Tuning a nanobody against a Bacillaceae acylphosphatase

The most distinctive residue at this site is an isoleucine in one of the target's strands, which offers a binder both a hydrophobic side chain and a backbone available for hydrogen bonding. The target is an acylphosphatase from Bacillaceae, and the binder is a 122-residue nanobody. Nothing here has been tested at the bench: the structures and all effects on binding are computed predictions.

Target: MGIGLWKEVIDVKRYHAIVSGRVQGVGFRFQAQMNAQTHDLTGWVRNKSNGDVELEIQGDPKNIETFFESLHTLRFPAKIKHIEQNEKEPLPHEKKFVIYH

Starting nanobody: EVQLQASGGGLVQAGGSLRLSCAASGSIDEVDKWAWYRQSPGKERELVAKSGRIWTLYADSVKGRFTISNDAAKNTVDLQMNSLKPEDTAVYYCNATLRPPGASSGSTEEVWGQGTQVTVSS

The two are predicted to dock like this:
């Protein structure tokens, strides 16, 4: 019996998200980066010209769910109105969650 | 006991539209999440769309064509399916994650509805 018989599968998902509300100029991208690091997630976040924040996030789907739920703890004046997400193919070798400017 | 009743399936030509509906009945404190899954013969069940209180999530294959919406007052969820393709042919299942009345903080229960067949002909 080889030591490689262990069933070890890490479920990795990737999502693209558009966050609407009062989310620019309020520390949102920094909070998203901190939340991603806390939950072992990779990806990126940026401001859009229409006032939304756009992000991609990758990792364990349970941790991704917790990441989005924890964004509700943003301090005034930040306020999330809606988050629309879609699943994407995971990227290999992504190691950080980065803020794009 | 909570039960989910789905409806709205049927036969439609490619490019057409259908609206699925799912209603929860029984004693419910709050529905945390709604979801629609689908399964084609010989394939694994896949997530189509999911929603929580202020967020929605879509499978990449349905983005821009399907819209999930819910009515918390009625405990219902709908799936509006537009621009249907033969690849959308499947049995569609609704699913809810909910808190029963008097449940411990954080306790939730997952409930499934019966499937409804959607068939898209070319």
């Amino acid at each position: 019996m080889g030591i490689g018989l262990w069933k070890e599968v890490i479920d990795v998902k990737r999502y693209h998200a558009i966050v609407s509300g009062r989310v620019q100029g309020v520390g949102f991208r920094f909070q998203a980066q901190m939340n991603a690091q806390t939950h072992d997630l990779t990806g990126w976040v940026r401001n859009k010209s229409n006032g939304d924040v756009e992000l991609e996030i990758q990792g364990d789907p349970k941790n991704i769910e917790t990441f989005f739920e924890s964004l509700h703890t943003l301090r005034f004046p930040a306020k999330i109105k809606h988050i629309e997400q879609n699943e994407k193919e995971p990227l290999p070798h992504e190691k950080k969650f980065v803020i794009y400017h | 006991e909570v039960q989910l009743q789905a409806s709205g399936g049927g036969l439609v030509q490619a490019g057409g539209s259908l609206r699925l509906s799912c209603a929860a009945s029984g004693s419910i404190d709050e529905v945390d999440k709604w979801a629609w899954y689908r399964q084609s013969p010989g394939k694994e069940r896949e997530l189509v769309a999911k929603s929580g209180r202020i967020w929605t999530l879509y499978a990449d294959s349905v983005k821009g064509r399907f819209t999930i919406s819910n009515d918390a007052a009625k405990n219902t969820v709908d799936l509006q399916m537009n621009s249907l393709k033969p690849e959308d042919t499947a049995v569609y299942y609704c699913n809810a994650t909910l808190r029963p009345p008097g449940a411990s903080s954080g306790s939730t229960e997952e409930v499934w509805g019966q499937g409804t067949q959607v068939t898209v002909s070319s």

Numbering is sequential along each chain and follows no antibody scheme. In the starting model, the nanobody's CDR2 runs alongside a target strand, with I54, T56 and Y58 making backbone hydrogen bonds to that isoleucine, I83, and to Q85 and E87. The binder's W55 rests against I83, while its L57 meets target Y15, Q85 and N86. Binder K33, in CDR1, forms a salt bridge with target E65, and framework K63 touches target N86. Every substitution below is in the binder, and each variant is compared with the template, meaning the best design so far.

I54->V is predicted to impair binding. The isoleucine lies against target H72 and I80 and hydrogen bonds to the backbone of I83, with another bond from its own backbone to H82. With valine, the model cannot place the binder reliably. Being a carbon shorter, valine may reach the helix residue H72 less well.

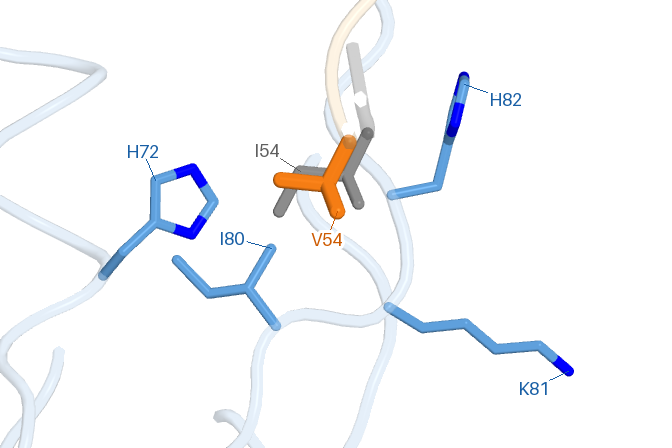
I54->V beside target H72, I80, K81 and H82, with the old side chain in gray, the new one in orange and target residues in blue. Dashes in these pictures mark polar contacts in a single prediction; the discussion ignores those that don't recur across predictions.

R53->Q + I54->L ranks higher and becomes the template. Neither residue at CDR2 position 53 makes a lasting target contact. Leucine keeps the H72 contact and the backbone pairing with I83, but gives up I80 and the bond to H82. Those contacts do not explain the gain, and either substitution could be responsible.

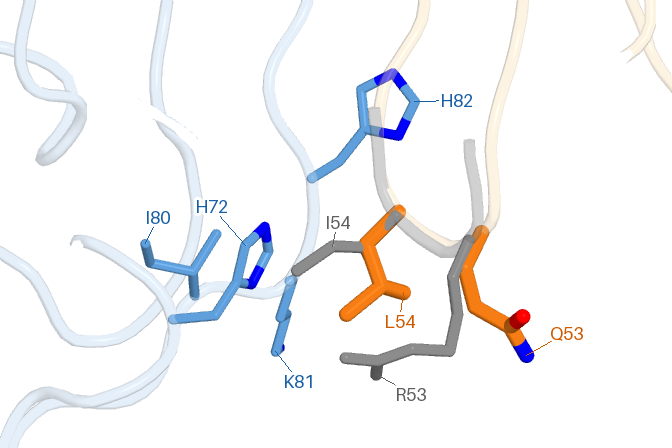
R53->Q + I54->L with target H72, I80, K81 and H82.

K33->R + L54->M + Y58->R is predicted to bind far worse. No dependable complex emerges. The substitutions alter the binder's salt bridge to E65, its contact with H72 and the aromatic ring lying against E84 all at once, so the loss cannot be assigned to any one of them.

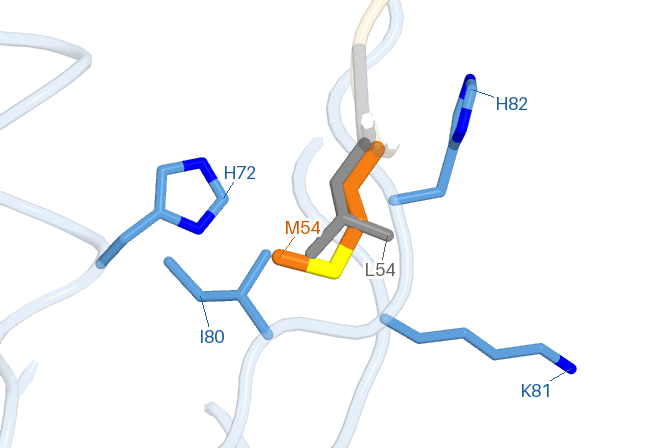
L54->M near target H72, I80, K81 and H82.

L57->R is predicted to improve binding and is carried forward. Arginine keeps leucine's contacts with target Y15 and Q85, drops N86, and adds a hydrogen bond to Q85 and a salt bridge to E65. Binder K33 loses its own bridge to E65, so the glutamate effectively changes partners. Arginine probably suits this spot because its aliphatic stem can do leucine's job while its charged tip serves the polar neighbours. In this template, L54 also touches target K81.

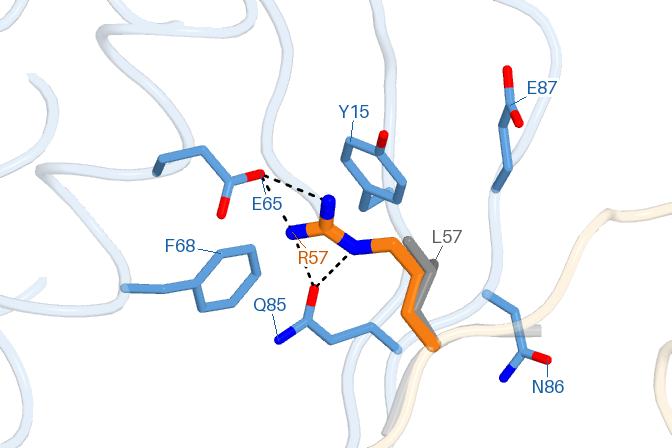
L57->R among target Y15, E65, F68, Q85 and N86.

L54->N + T56->G ranks much lower. The binder's position becomes uncertain. In the template, L54 sits against target H72 and K81, while T56 both touches and hydrogen bonds to H82. Asparagine makes the first position polar, and glycine removes the second side chain and loosens the backbone. Either could plausibly weaken the strand pairing.

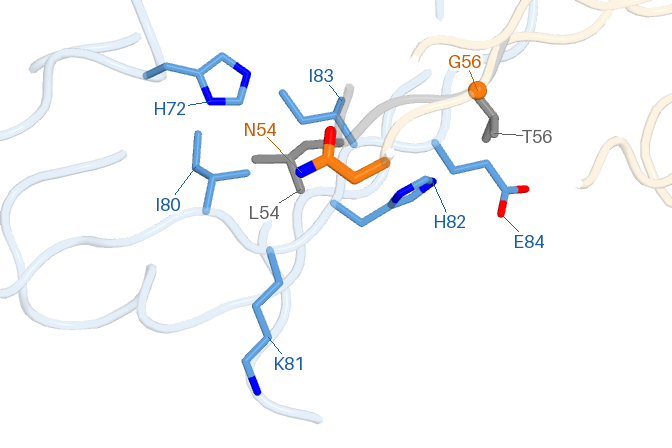
L54->N + T56->G overlaid on the template's pose, near target H72, K81, H82 and I83.

L54->V + R57->H is predicted to impair binding severely. No trustworthy arrangement is found. Valine has already fared poorly at position 54, and histidine, shorter than arginine and mostly uncharged, is an unlikely replacement in the E65 salt bridge. Both may contribute.

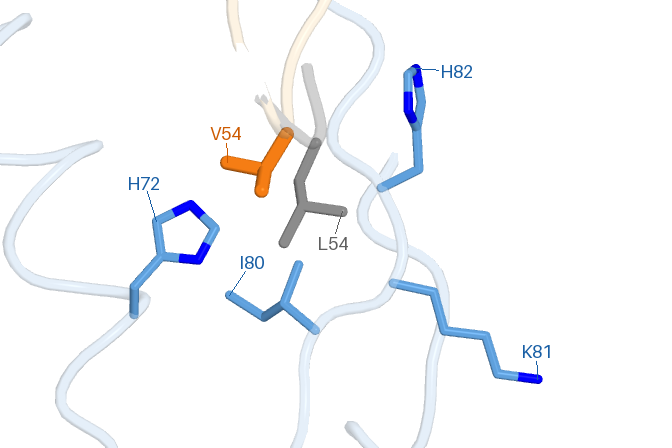
L54->V overlaid on the template's pose, beside target H72, I80, K81 and H82.

L54->M + T56->S ranks lower. The backbone pairing survives. Methionine still reaches target H72 but no longer K81, and serine keeps the hydrogen bond to H82 while losing threonine's close packing against it. This suggests that nonpolar contact matters even with the hydrogen bonds intact, though the two losses cannot be separated.

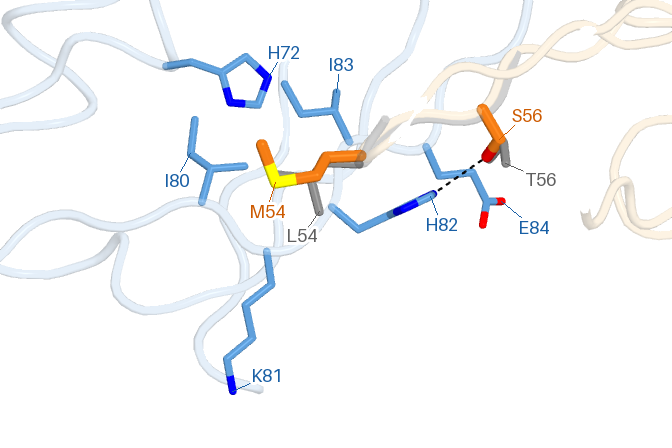
L54->M + T56->S with target H72, K81, H82 and I83.

A59->T + T97->I + P101->A is predicted to bind better, and all three substitutions join the template. CDR2 position 59 only grazes target E87, before and after, and CDR3 positions 97 and 101 have no persistent contact with the target. The contacts offer no explanation. An effect on the nanobody's own conformation is possible, but no single substitution can take the credit.

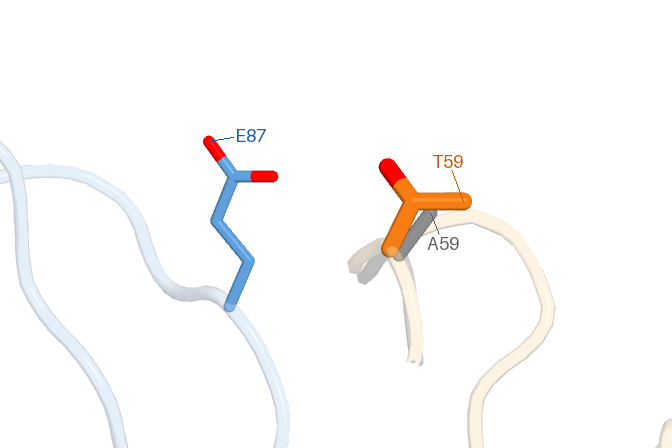
A59->T next to target E87.

T56->I + R57->L + I97->T ranks far lower. The model no longer settles on a binding mode. Isoleucine keeps threonine's branching but has no hydroxyl to offer target H82, and leucine cannot pair with the charge of E65. Both L57 and T97 were present in the starting complex, which casts suspicion on I56 without isolating it.

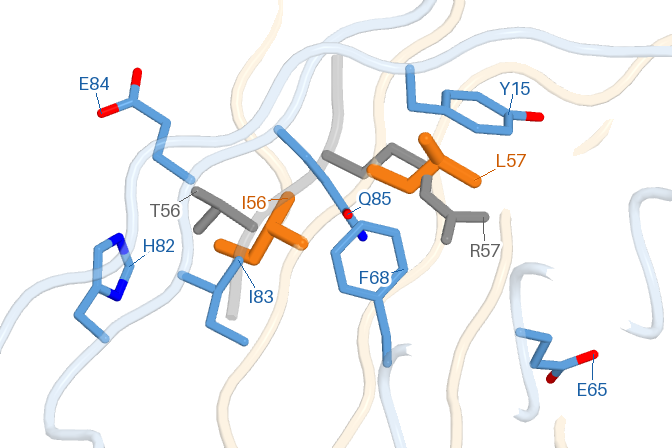
T56->I + R57->L near target Y15, E65, H82 and Q85.

T56->H is predicted to bind worse. Histidine still lies against target H82 and preserves the backbone bonds to I83 and Q85, but the hydrogen bond to H82 disappears. This complements the serine variant, which keeps that bond and loses the packing. Threonine seems to suit the position because it supplies both.

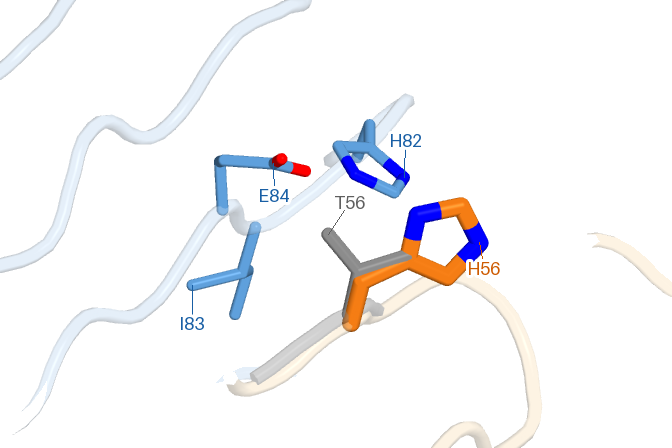
T56->H beside target H82, I83 and E84.

L54->I + R57->M is predicted to impair binding sharply. The resulting placement is too uncertain to read contacts from. Isoleucine was accommodated at position 54 in the starting design, so methionine is the likelier cause: it has much of arginine's length, but no charge for target E65 and little to offer Q85 as a hydrogen bond partner.

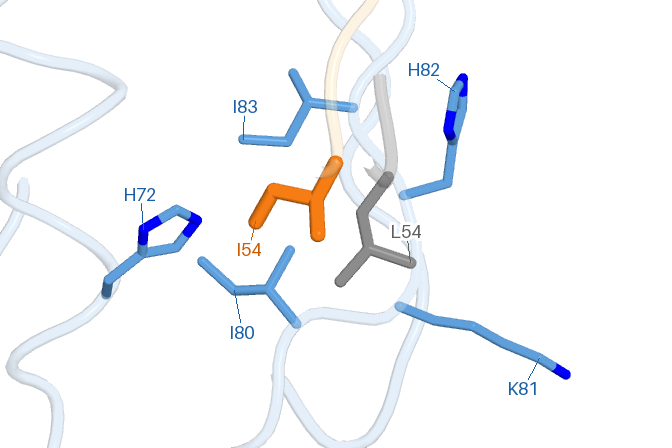
L54->I near target H72, I80, K81, H82 and I83.

W55->Y ranks much lower. Tyrosine rests against target I83 just as tryptophan does, so the contacts alone do not account for the drop. One reasonable inference is that the larger indole covers this hydrophobic spot more completely. Swapping one aromatic for another is not necessarily a mild change.

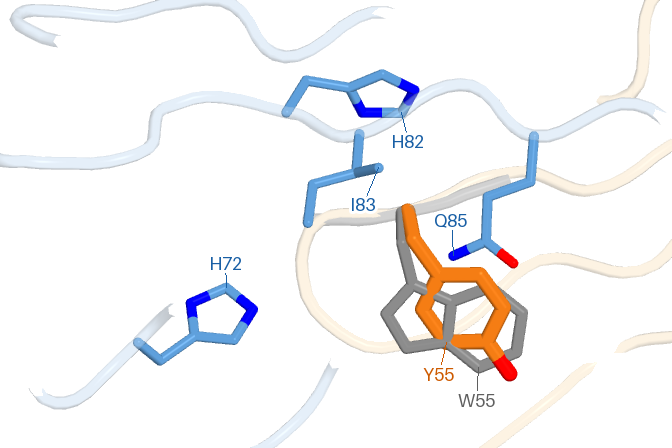
W55->Y with target H72, H82, I83 and Q85.

T56->P + R57->L + T59->A is predicted to bind much worse. The model finds no convincing complex. Two substitutions restore starting residues, at the cost of arginine's polar contacts. Proline has no backbone NH, so it is probably a poor fit at a position whose main chain pairs with target I83 and Q85.

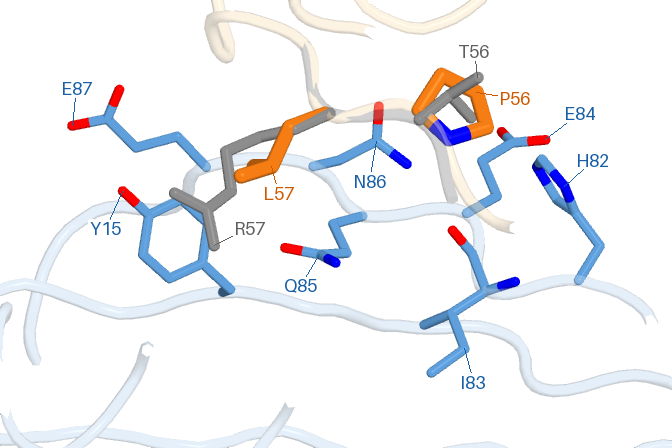
T56->P + R57->L overlaid on the template's pose, near target Y15, H82, I83 and Q85.

L54->H + T56->D + Y58->D ranks far lower. The binder has no well-defined position. The substitutions replace the side chains that lie against target H72, H82 and E84. Aspartate at 58 would also bring a negative charge close to E84, so repulsion may add to the lost packing, though the individual effects are unknown.

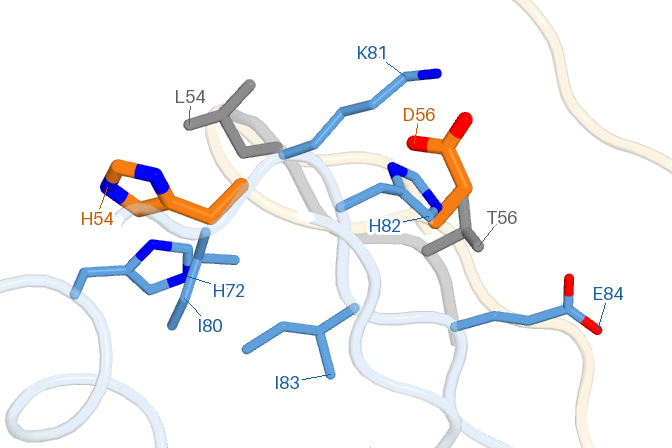
L54->H + T56->D overlaid on the template's pose, near target H72, K81, H82 and E84.

R57->I is predicted to impair binding heavily. This substitution alone is enough to leave the docking unresolved. Isoleucine can form neither the salt bridge to target E65 nor the side-chain hydrogen bond to Q85. Since leucine supported a complex in the early designs, isoleucine's branching next to the backbone may be a further handicap.

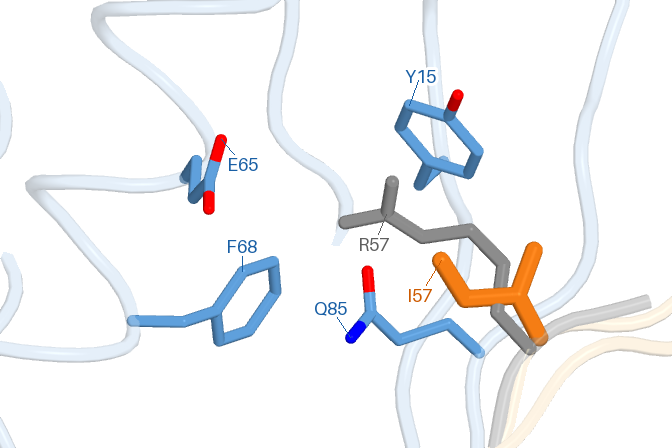
R57->I among target Y15, E65, F68 and Q85.

R57->Y is predicted to bind far worse. Again there is no reliable complex to inspect. Tyrosine is large and can hydrogen bond, but its rigid, neutral ring presumably cannot reproduce the way arginine extends past target Y15 and Q85 to reach E65.

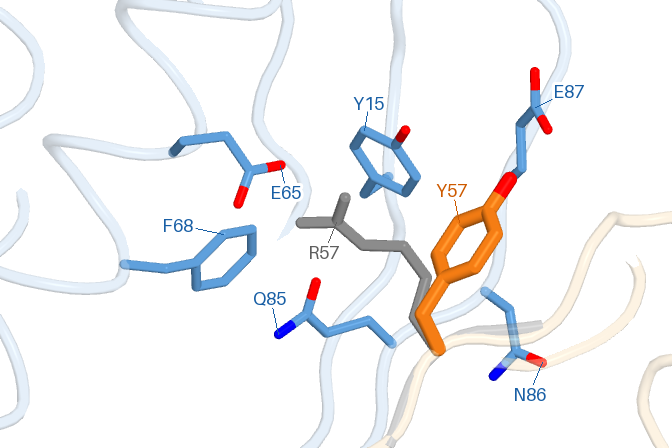
R57->Y overlaid on the template's pose, among target Y15, E65, F68 and Q85.

Y58->R ranks lower. Arginine keeps the backbone bonds to target Q85 and E87 and gains a salt bridge to E84 and a hydrogen bond to N86. However, the tyrosine's packing against E84 is gone, and binder L54 loses touch with target K81. The new polar bonds, which must compete with water, apparently do not repay those losses.

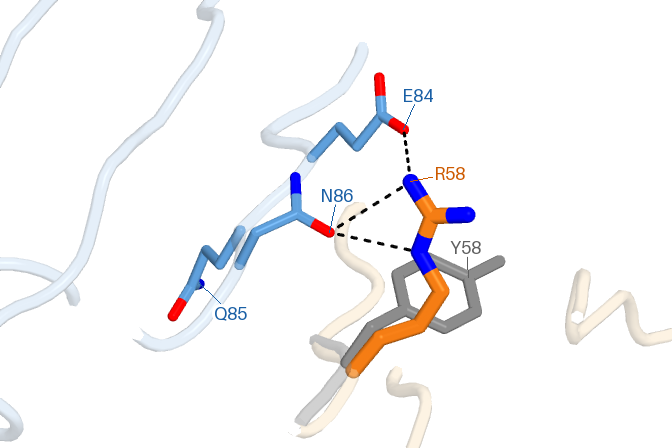
Y58->R beside target E84, Q85 and N86.

L54->F + R57->Q is predicted to impair binding greatly. The complex remains recognizable: phenylalanine keeps target H72 and the pairing with I83, while glutamine keeps Y15 and Q85, hydrogen bond included. What goes missing is the K81 contact and the E65 salt bridge. The lost charge fits the other results at position 57, but the bulkier ring could share the blame.

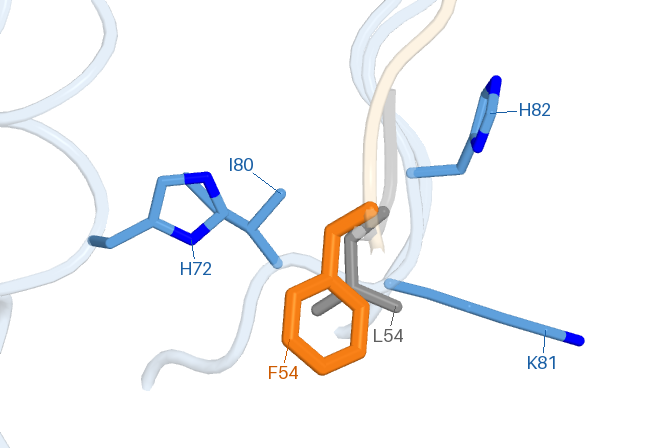
L54->F near target H72, I80, K81 and H82.

The best design overall carries R53->Q + I54->L + L57->R + A59->T + T97->I + P101->A. It ranks far higher than the starting nanobody, and its interface is modelled with confidence.

Final nanobody: EVQLQASGGGLVQAGGSLRLSCAASGSIDEVDKWAWYRQSPGKERELVAKSGQLWTRYTDSVKGRFTISNDAAKNTVDLQMNSLKPEDTAVYYCNAILRPAGASSGSTEEVWGQGTQVTVSS

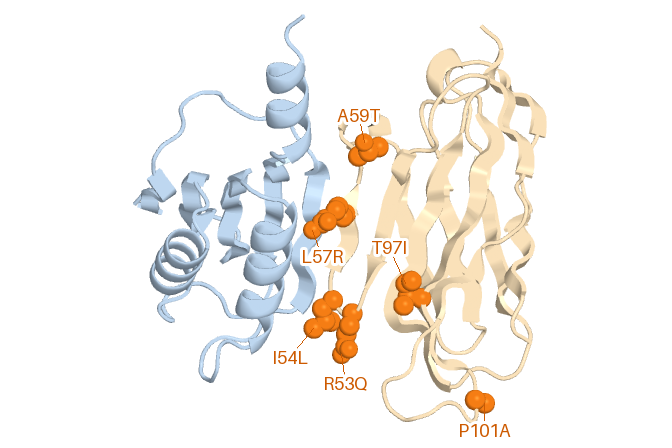
The final complex, with the target in pale blue, the binder in pale orange and side chains that differ from the start as orange spheres.

For this target, the predictions favor a CDR2 that pairs its backbone with I83, Q85 and E87, with binder positions 54 to 58 carrying the interface and framework K63 touching target N86. Position 54 does best with leucine against target H72 and K81, although that preference comes mostly from combined substitutions. Position 55 favors tryptophan over I83. Position 56 favors threonine, which both packs against H82 and hydrogen bonds to it. Position 57 favors arginine, long enough to lie along Y15 and Q85 and charged to meet E65. Position 58 favors tyrosine against E84.

The predictions argue against shortening 54 to valine, shrinking the ring at 55, giving up either of threonine's roles at 56, or removing the charge at 57. Glycine, proline and aspartate in this stretch appear only in poorly ranked combinations and are best treated as risks. An added salt bridge also deserves caution: it accompanies a predicted gain at 57, where the packing is largely kept, and a predicted loss at 58, where the packing is given up.